# Side-chain swaps in a minibinder against a NusG-like protein

The target was a NusG-like N-terminal domain-containing protein from an unclassified member of the Acidobacteriota, possibly just one domain of it. Its site spanned strands, loops and a little helix, mixing many arginines with hydrophobic side chains.

The target sequence: MTSFHWYAVRLRPRFERSVAFYLDRLCIEHFLPLQRFSRQSIRGIRSIELPLFPGVVFCNCDAQMRRSVMTIPGVLAFINVIAEQDIADLRRIVEAGCPVQSWPYTSQGATMTIEKGPLRGVKCIRQTASGTPRFIFSIHMLHRSLALKINHVSGIPYTRPRSKAG

The starting design, a helical minibinder of 80 residues: MSDEDKIQEALEIIVYFAMKLEENGETLTKSDLSEDEKKDLEIFKKYLEELKGTDAYEDLMEDMEDLSEFYNLGDFYSLL

The two are predicted to dock like this:
């Protein structure tokens, strides 16, 4: 039985979609985390999707599949094995539509698990600040962090678009 | 190539550089960029110019404003 692991895969900029297309055709399980932004436009509701980790896709591979992935145009290298819990937590963040802010890599602080709302079960680092605490999701093997925009009491993501001055 | 495709690519370029700048701190300059990265900056400038005067340009500007909630875009502009 071959061993499957989740890997972060380094891509050329803007090759995320084309690589995901090839991974589908190769029947390789993968995860391309996207953040959706929606707003009212002069032409109706406008929705855009952008990679949470530009230049990165996650693939669940054995050794043979890793060799196949390296043949895809735009794939540069395998970065690291990623913990399955990090992949699962990231899926929860994405599926909840949780808005995030890019954040300096954070490895130290009070670790906790979110206990309420659609992100229940997600591991994060709580940073205490005057007033409202901040919740940082880190993927340590990727050296990347995201600040989660959630209500610290309810655990509900903030989803309201900003008002615009006319 | 449609105006929507140009907007999508421009936004992907912005997000890539915003993340790269954050990871490297604020010491990154044009001389630190790869040839592919320099080409992406030129593509961004090209699309801005091609979209000027259209509804799509207004959509792009508003999308960039919305992105500033989630990304520090100021450092990206210094690379242009």
């Amino acid at each position: 039985m071959t061993s499957f692991h989740w890997y972060a895969v380094r891509l050329r900029p803007r090759f995320e979609r084309s690589v995901a297309f090839y991974l589908d055709r190769l029947c390789i399980e993968h995860f391309l985390p996207l953040q959706r932004f929606s707003r009212q436009s002069i032409r109706g509701i406008r929705s855009i999707e952008l990679p949470l980790f530009p230049g990165v896709v996650f693939c669940n591979c054995d050794a043979q599949m890793r060799r196949s992935v390296m043949t895809i145009p735009g794939v540069l290298a395998f970065i690291n094995v990623i913990a399955e819990q990090d992949i699962a937590d990231l899926r929860r963040i994405v599926e909840a539509g949780c808005p995030v802010q890019s954040w300096p890599y954070t490895s130290q602080g009070a670790t906790m698990t979110i206990e309420k709302g659609p992100l229940r079960g997600v591991k994060c680092i709580r940073q205490t600040a005057s007033g409202t605490p901040r919740f940082i999701f880190s993927i340590h093997m990727l050296h990347r962090s995201l600040a989660l925009k959630i209500n610290h009491v309810s655990g509900i993501p903030y989803t309201r678009p900003r008002s615009k001055a006319g | 190539m449609s105006d929507e495709d140009k907007i999508q690519e421009a936004l992907e370029i912005i997000v890539y550089f915003a993340m790269k700048l954050e990871e490297n701190g604020e010491t990154l300059t044009k001389s630190d960029l790869s040839e592919d990265e320099k080409k992406d900056l030129e593509i961004f400038k090209k699309y801005l110019e091609e979209l000027k005067g259209t509804d799509a340009y207004e959509d792009l500007m508003e999308d960039m404003e919305d992105l500033s909630e989630f990304y520090n875009l100021g450092d990206f502009y210094s690379l242009l």

Every verdict on binding came from a prediction of the interface, so structures and rankings alike were computed rather than measured. Each variant was made from the best design so far, called the reference, and compared with it. All swaps were in the binder.

1. Ile43Trp ranked lower than the starting design. Ile43, in the binder's second helix, had only grazed the target's Arg14, and tryptophan found no lasting partner. Elsewhere, Ile7 came away from target Arg46, and Asp59 lost its hydrogen bond to target Ser41. The bulky ring may have disturbed the arrangement of the binder's helices.

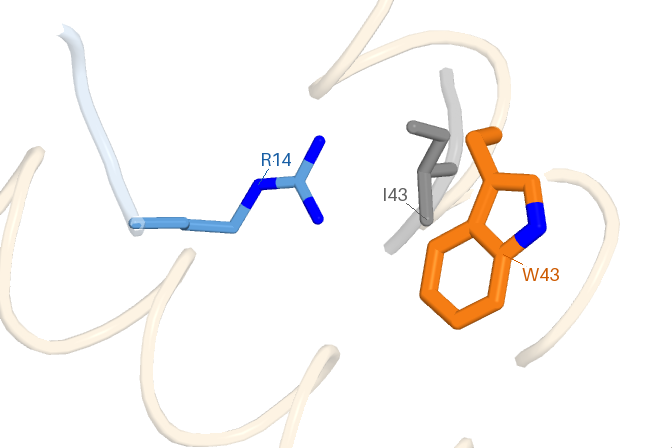
Ile43Trp near Arg14, with the old side chain in gray, the new one in orange and the target in blue. Dashes in these pictures mark polar contacts in a single prediction; the description keeps to bonds found in a majority of the models.

2. Ile7Glu/Asp36Glu/Glu65Asp also ranked lower. Glu7, in the first helix, replaced packing against target Arg46 with salt bridges to Arg43 and Arg46, but the binder's Glu4 lost its own bridge to Arg46. Glu36 kept the pairing with target Arg12, while the shorter Asp65 let go of target Lys164. New charge pairs thus came with the loss of old ones, and no single swap could be blamed.

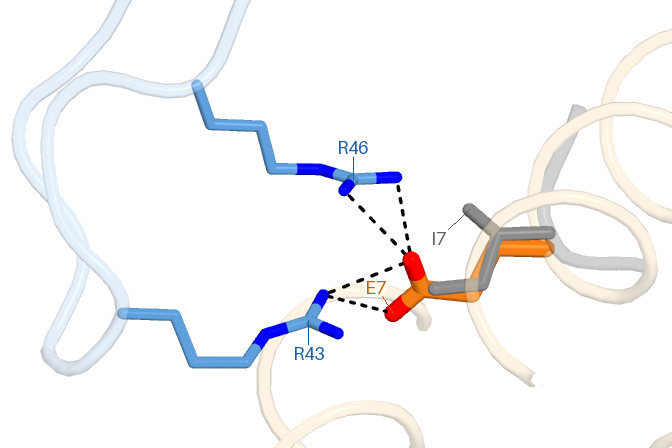
Ile7Glu with target Arg43 and Arg46.

3. Glu9Trp/Glu22Arg/Glu58Leu left the ranking about where it was, and the starting design remained the reference. Trp9 lay against target Arg14 in place of a salt bridge. Arg22 gave up hydrogen bonds to target Ser102 and Trp103 and rested on Trp103 and Pro104, while Leu58 made no stable contact. Packing may have offset the lost polar interactions.

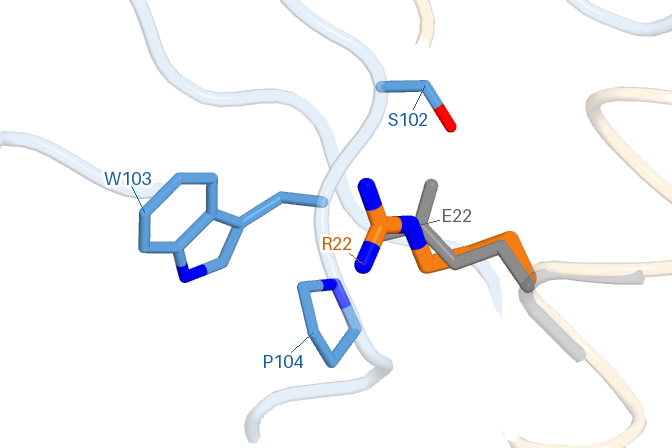
Glu22Arg beside target Ser102, Trp103 and Pro104.

4. Phe70His ranked higher and became the reference. At this position in the third helix, either ring lay against target Phe37, and the backbone bonded to that of Ser102. Histidine added hydrogen bonds to the target's Gln35, Arg160 and Val100 backbone, and the neighboring binder residue Tyr71 settled against Phe37. A compact ring with polar nitrogens probably suited a spot offering both an aromatic surface and hydrogen-bond partners.

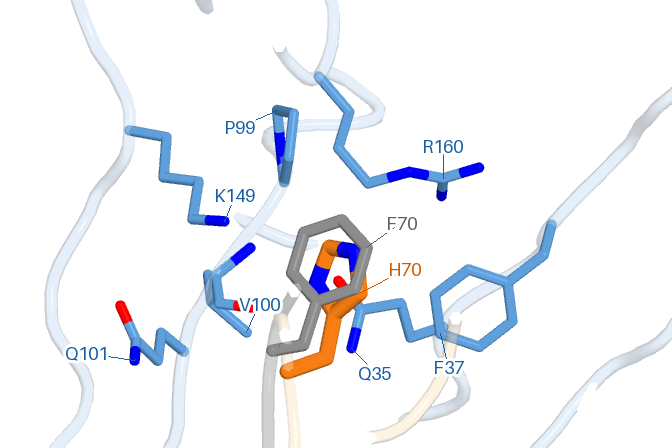
Phe70His among target Gln35, Phe37, Val100 and Arg160.

5. Glu22Gln ranked about level with the new reference and was not kept. The amide preserved the hydrogen bond to target Ser102 and lost the salt bridge to Arg144, gaining a bond to the Trp103 backbone and packing with Trp103 and Pro104. The trade appeared even, suggesting that this first-helix position did not need a charge.

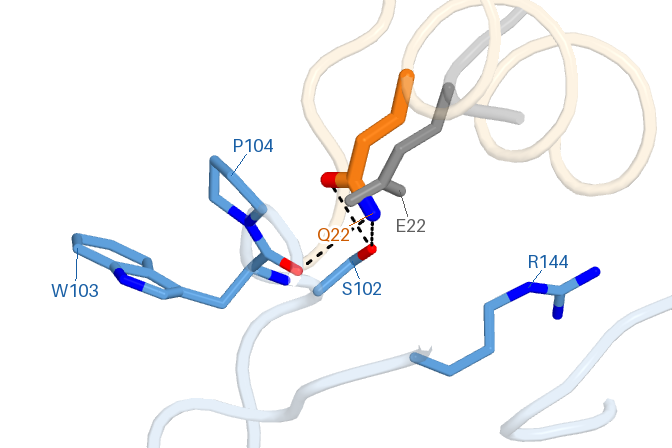
Glu22Gln with target Ser102, Trp103, Pro104 and Arg144.

6. With Asp55Glu/His70Ile, the design ranked lower. Isoleucine still touched target Phe37 and Arg160, but all the hydrogen bonds at position 70 disappeared. Glu55 also lost the contact that aspartate had made with target Ile42 and Arg43. Both ends of the third helix had given something up, and either loss could have mattered.

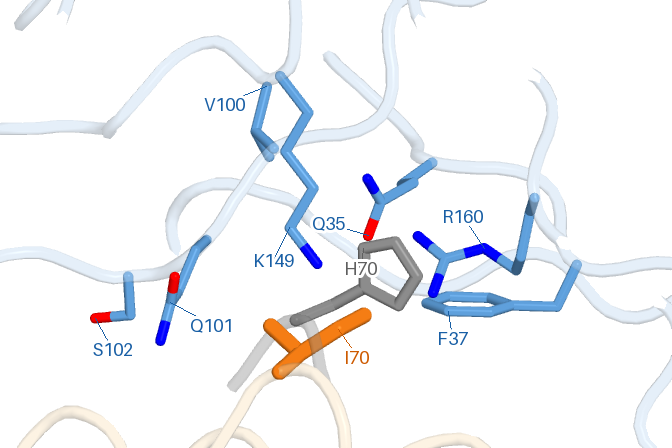
His70Ile near target Gln35, Phe37, Ser102 and Arg160.

7. Ile7Leu/His70Ile/Leu73Val likewise ranked lower. Leu7 met target Arg46 as isoleucine had, and position 73 stayed clear of the target. Ile70 kept the backbone bond to target Ser102 this time, but its hydrocarbon side chain could not hydrogen-bond to Gln35, Val100 or Arg160. Its presence in another lower-ranked variant made it a suspect, although it was never tried alone.

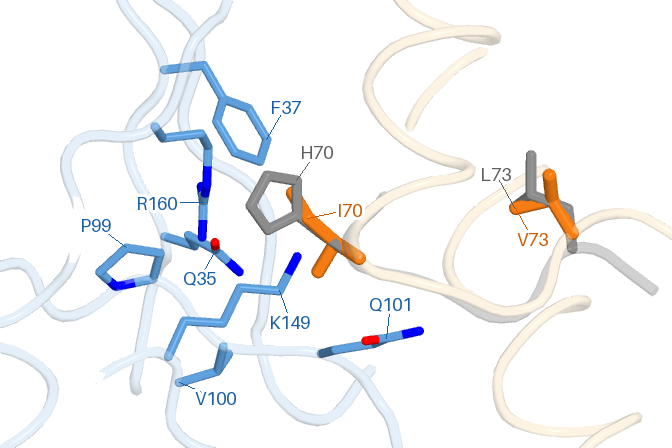
His70Ile and Leu73Val, with target Gln35, Phe37, Val100 and Arg160.

8. Asp63His ranked far lower. From the middle of the third helix, aspartate had formed salt bridges with target Arg39 and Arg46, whereas histidine retained only the packing against Ile48. The binder's Asp59 also lost its hydrogen bonds to target Arg39 and Ser41. The likely cost was removing a well-placed negative charge without supplying any new contact in return.

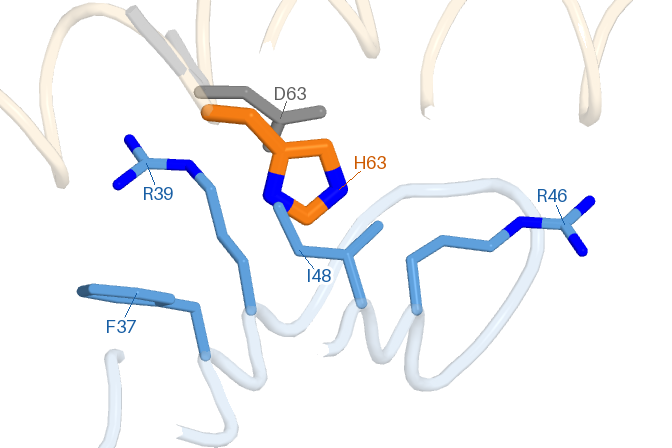
Asp63His among target Phe37, Arg39, Arg46 and Ile48.

9. Glu12Tyr made little difference to the ranking and was set aside. Tyrosine, in the first helix, replaced the salt bridge to target Arg17 with a hydrogen bond, stayed against Arg14, and spread onto Glu16, Leu50 and Pro51. The wider footprint perhaps only made up for the lost charge pair.

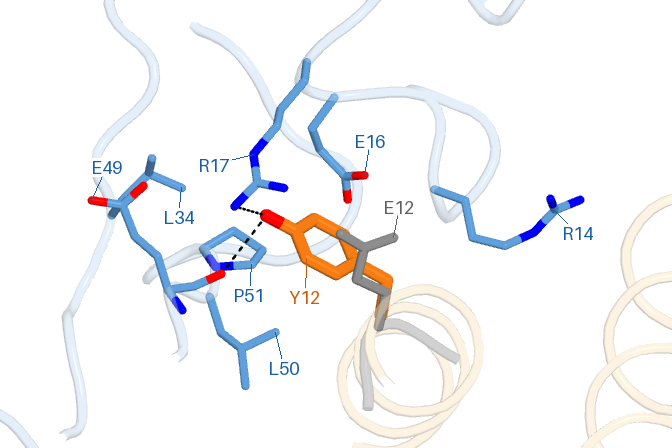
Glu12Tyr with target Arg14, Glu16, Arg17, Leu50 and Pro51.

10. Ile7Trp/Val15Ile/His70Tyr ranked far lower than the reference. Trp7 reached target Arg39 and Ile48 instead of Arg46, and Ile15 added contact with Pro51. Between them, the binder's Gln8 lost its bond to the target's Glu49 backbone, and Leu11 left target Leu50. Tyr70 stayed on target Phe37 without histidine's side-chain hydrogen bonds. The larger residues may have spoiled a close fit, though their effects could not be separated.

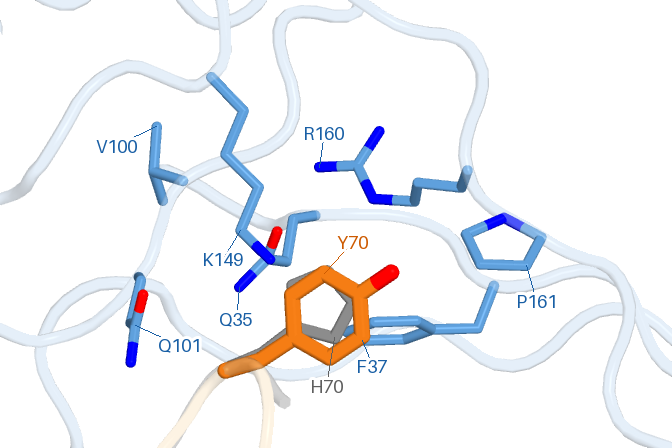
His70Tyr near target Gln35, Phe37, Lys149 and Arg160.

11. Glu9Ile/Asp36His/Glu65Ser came out about even, so the reference stood. Ile9 and His36 leaned on target Arg14 and Arg12, respectively, where the acids had formed salt bridges. Position 65 had no regular partner before or after. Apparently not every charge pair with an arginine was essential.

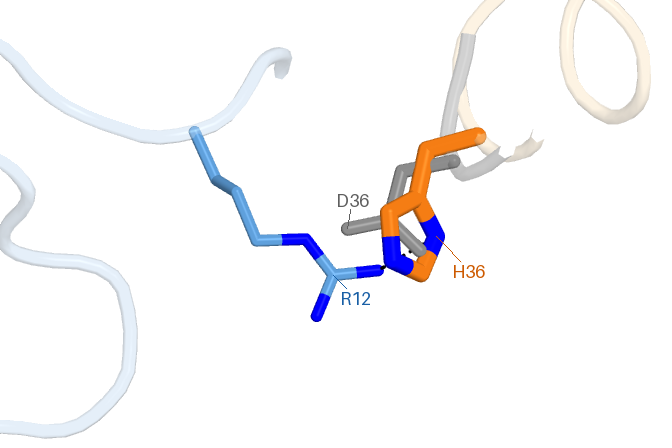
Asp36His beside target Arg12.

12. Asp40Ala/Gly74Ser ranked higher, and both swaps were carried forward. Alanine, in the second helix, kept the contact with target Pro13 and gave up a salt bridge to Arg14. Position 74 remained off the interface, and the contacts did not readily explain the gain. Alanine favors helices more than aspartate does, and serine is less flexible than glycine, so either might have steadied the binder.

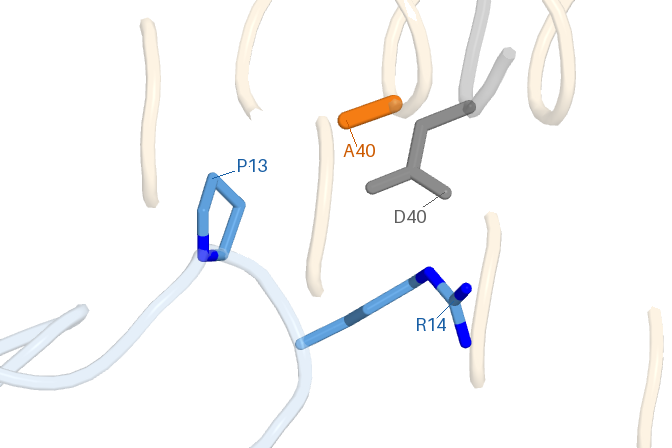
Asp40Ala with target Pro13 and Arg14.

13. Ala40Met ranked lower than this updated reference. Methionine still touched target Pro13, but the binder's Tyr16 lost contact with target Gly55, and Asp36 no longer packed against target Arg12. Together with the preceding variant, this suggested that a small side chain at position 40 let its neighbors sit more comfortably.

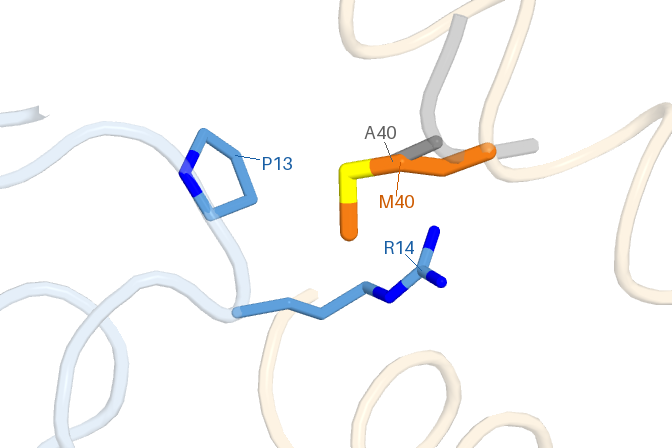
Ala40Met beside target Pro13 and Arg14.

14. The ranking hardly moved with Asp59Asn, which was not adopted. The neutral amide lost salt bridges to target Arg39, Arg43 and Arg46 while remaining against Arg46. One helical turn away, Asp63 still paired with Arg39 and Arg46, which may be why this charge could be spared.

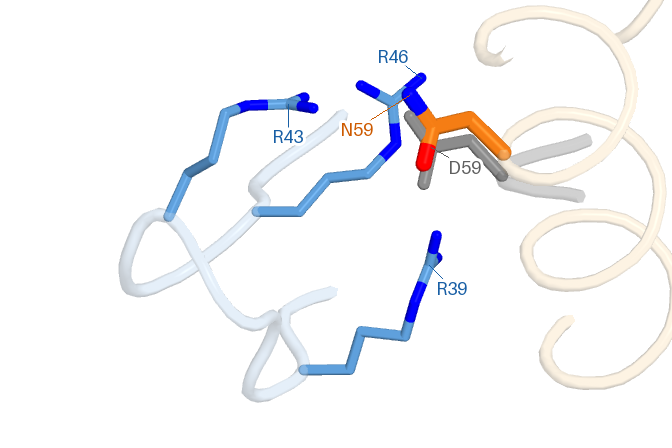
Asp59Asn among target Arg39, Arg43 and Arg46.

15. Met19Asp/Asp63Trp/His70Phe ranked about the same, leaving the reference in place. Asp19 stayed on target Pro54 and formed a salt bridge with Arg144, while Phe70 kept target Phe37 but lost the bond to the Val100 backbone. Trp63 gave up its salt bridges but, unlike histidine earlier, covered a broad target patch, from Phe37 to Arg39 and from Arg46 to Ile48. That packing, or the new charge pair at position 19, may have compensated.

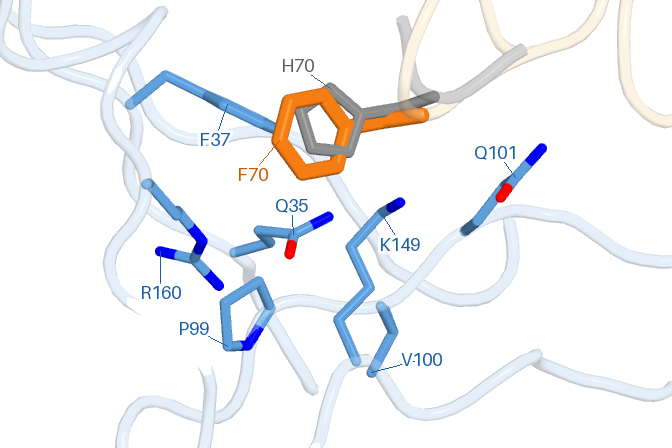
His70Phe with target Phe37, Val100, Lys149 and Arg160.

16. Glu9Ile/Met19Gln/Leu48Lys ranked higher and took over as the reference. Ile9 lost the salt bridge to target Arg14 and merely brushed it. Gln19 lay against target Pro54 and Arg144 as methionine had, and Lys48, in the second helix, did not engage the target. The binder's Glu22 regained a hydrogen bond to target Ser102, but the contacts offered no clear explanation, and the credit belonged to the set.

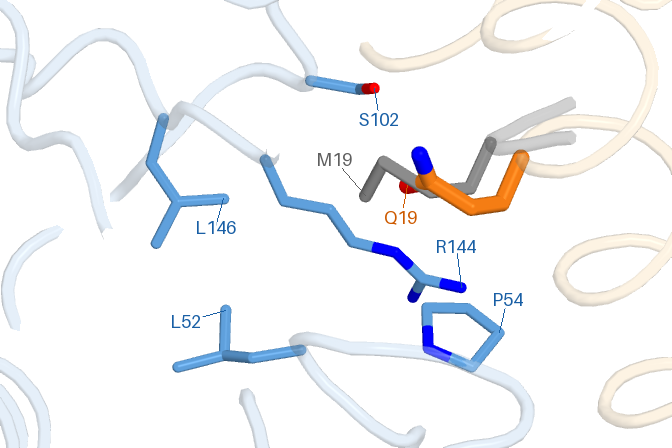
Met19Gln near target Pro54, Ser102 and Arg144.

17. Val15Lys/Tyr16Val ranked far lower, and the binder shifted on the target. Both original residues had rested on target Pro54, with Tyr16 also covering Pro13 and Gly55. Lys15 only skimmed target Glu49 and Leu50, and Val16 met Pro13 and Arg14. The binder's Gln8 and Leu11 lost their hold on the target strand from Ile48 to Leu50. Putting a charge on a hydrophobic patch while removing a large ring probably unseated the first helix.

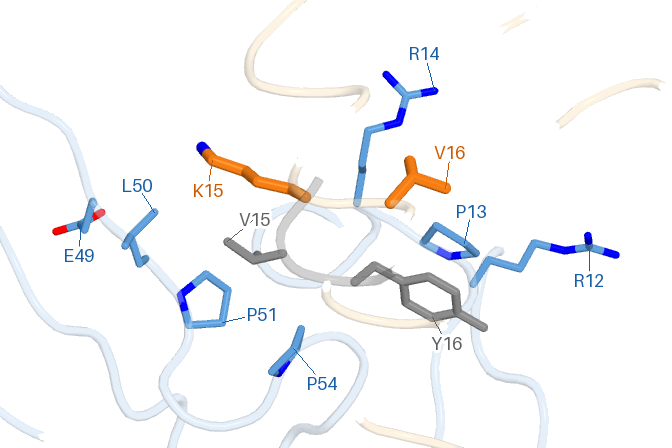
Val15Lys and Tyr16Val, with target Pro13, Arg14, Glu49, Leu50 and Pro54.

The best design overall was variant 16, carrying Glu9Ile/Met19Gln/Asp40Ala/Leu48Lys/Phe70His/Gly74Ser. It ranked far higher than the start, and its interface was predicted with confidence.

Its sequence: MSDEDKIQIALEIIVYFAQKLEENGETLTKSDLSEDEKKALEIFKKYKEELKGTDAYEDLMEDMEDLSEHYNLSDFYSLL

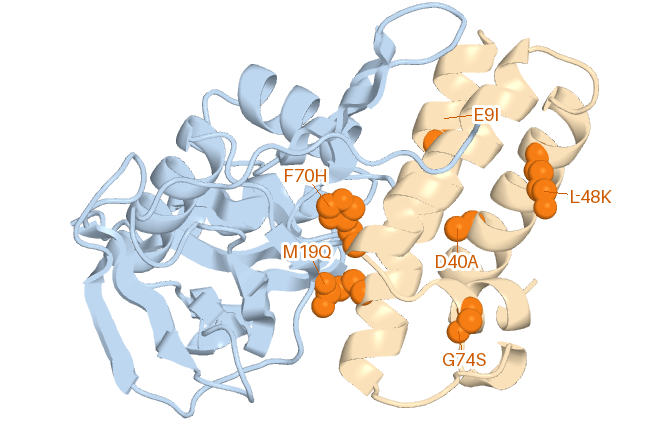
The final complex, with the target in pale blue, the binder in pale orange and the side chains that differ from the start as orange spheres.

The predictions favored a binder whose first and third helices carried the interface. On the first, that meant hydrophobic Leu11 against target Ile48 and Leu50, compact Val15 and aromatic Tyr16 around target Pro54, and Gln8 bonding to the target's Glu49 backbone. On the third, it meant an acid at position 63 facing target Arg39 and Arg46, and histidine at 70, combining packing on target Phe37 with a bond to the Val100 backbone. Leu67, never varied, lay against target Phe37 and Leu50. On the second helix, a small residue appeared to suit position 40 beside target Pro13.

Despite the target's many arginines, the acids at binder positions 9, 12, 22, 36 and 59 could be replaced with little predicted cost, some as part of combined swaps. The predictions argued against bulky replacements at 40 and 43, against losing Asp63 without compensation and, on the evidence of combined swaps only, against isoleucine or tyrosine at 70 and a charge at 15 together with the loss of the ring at 16.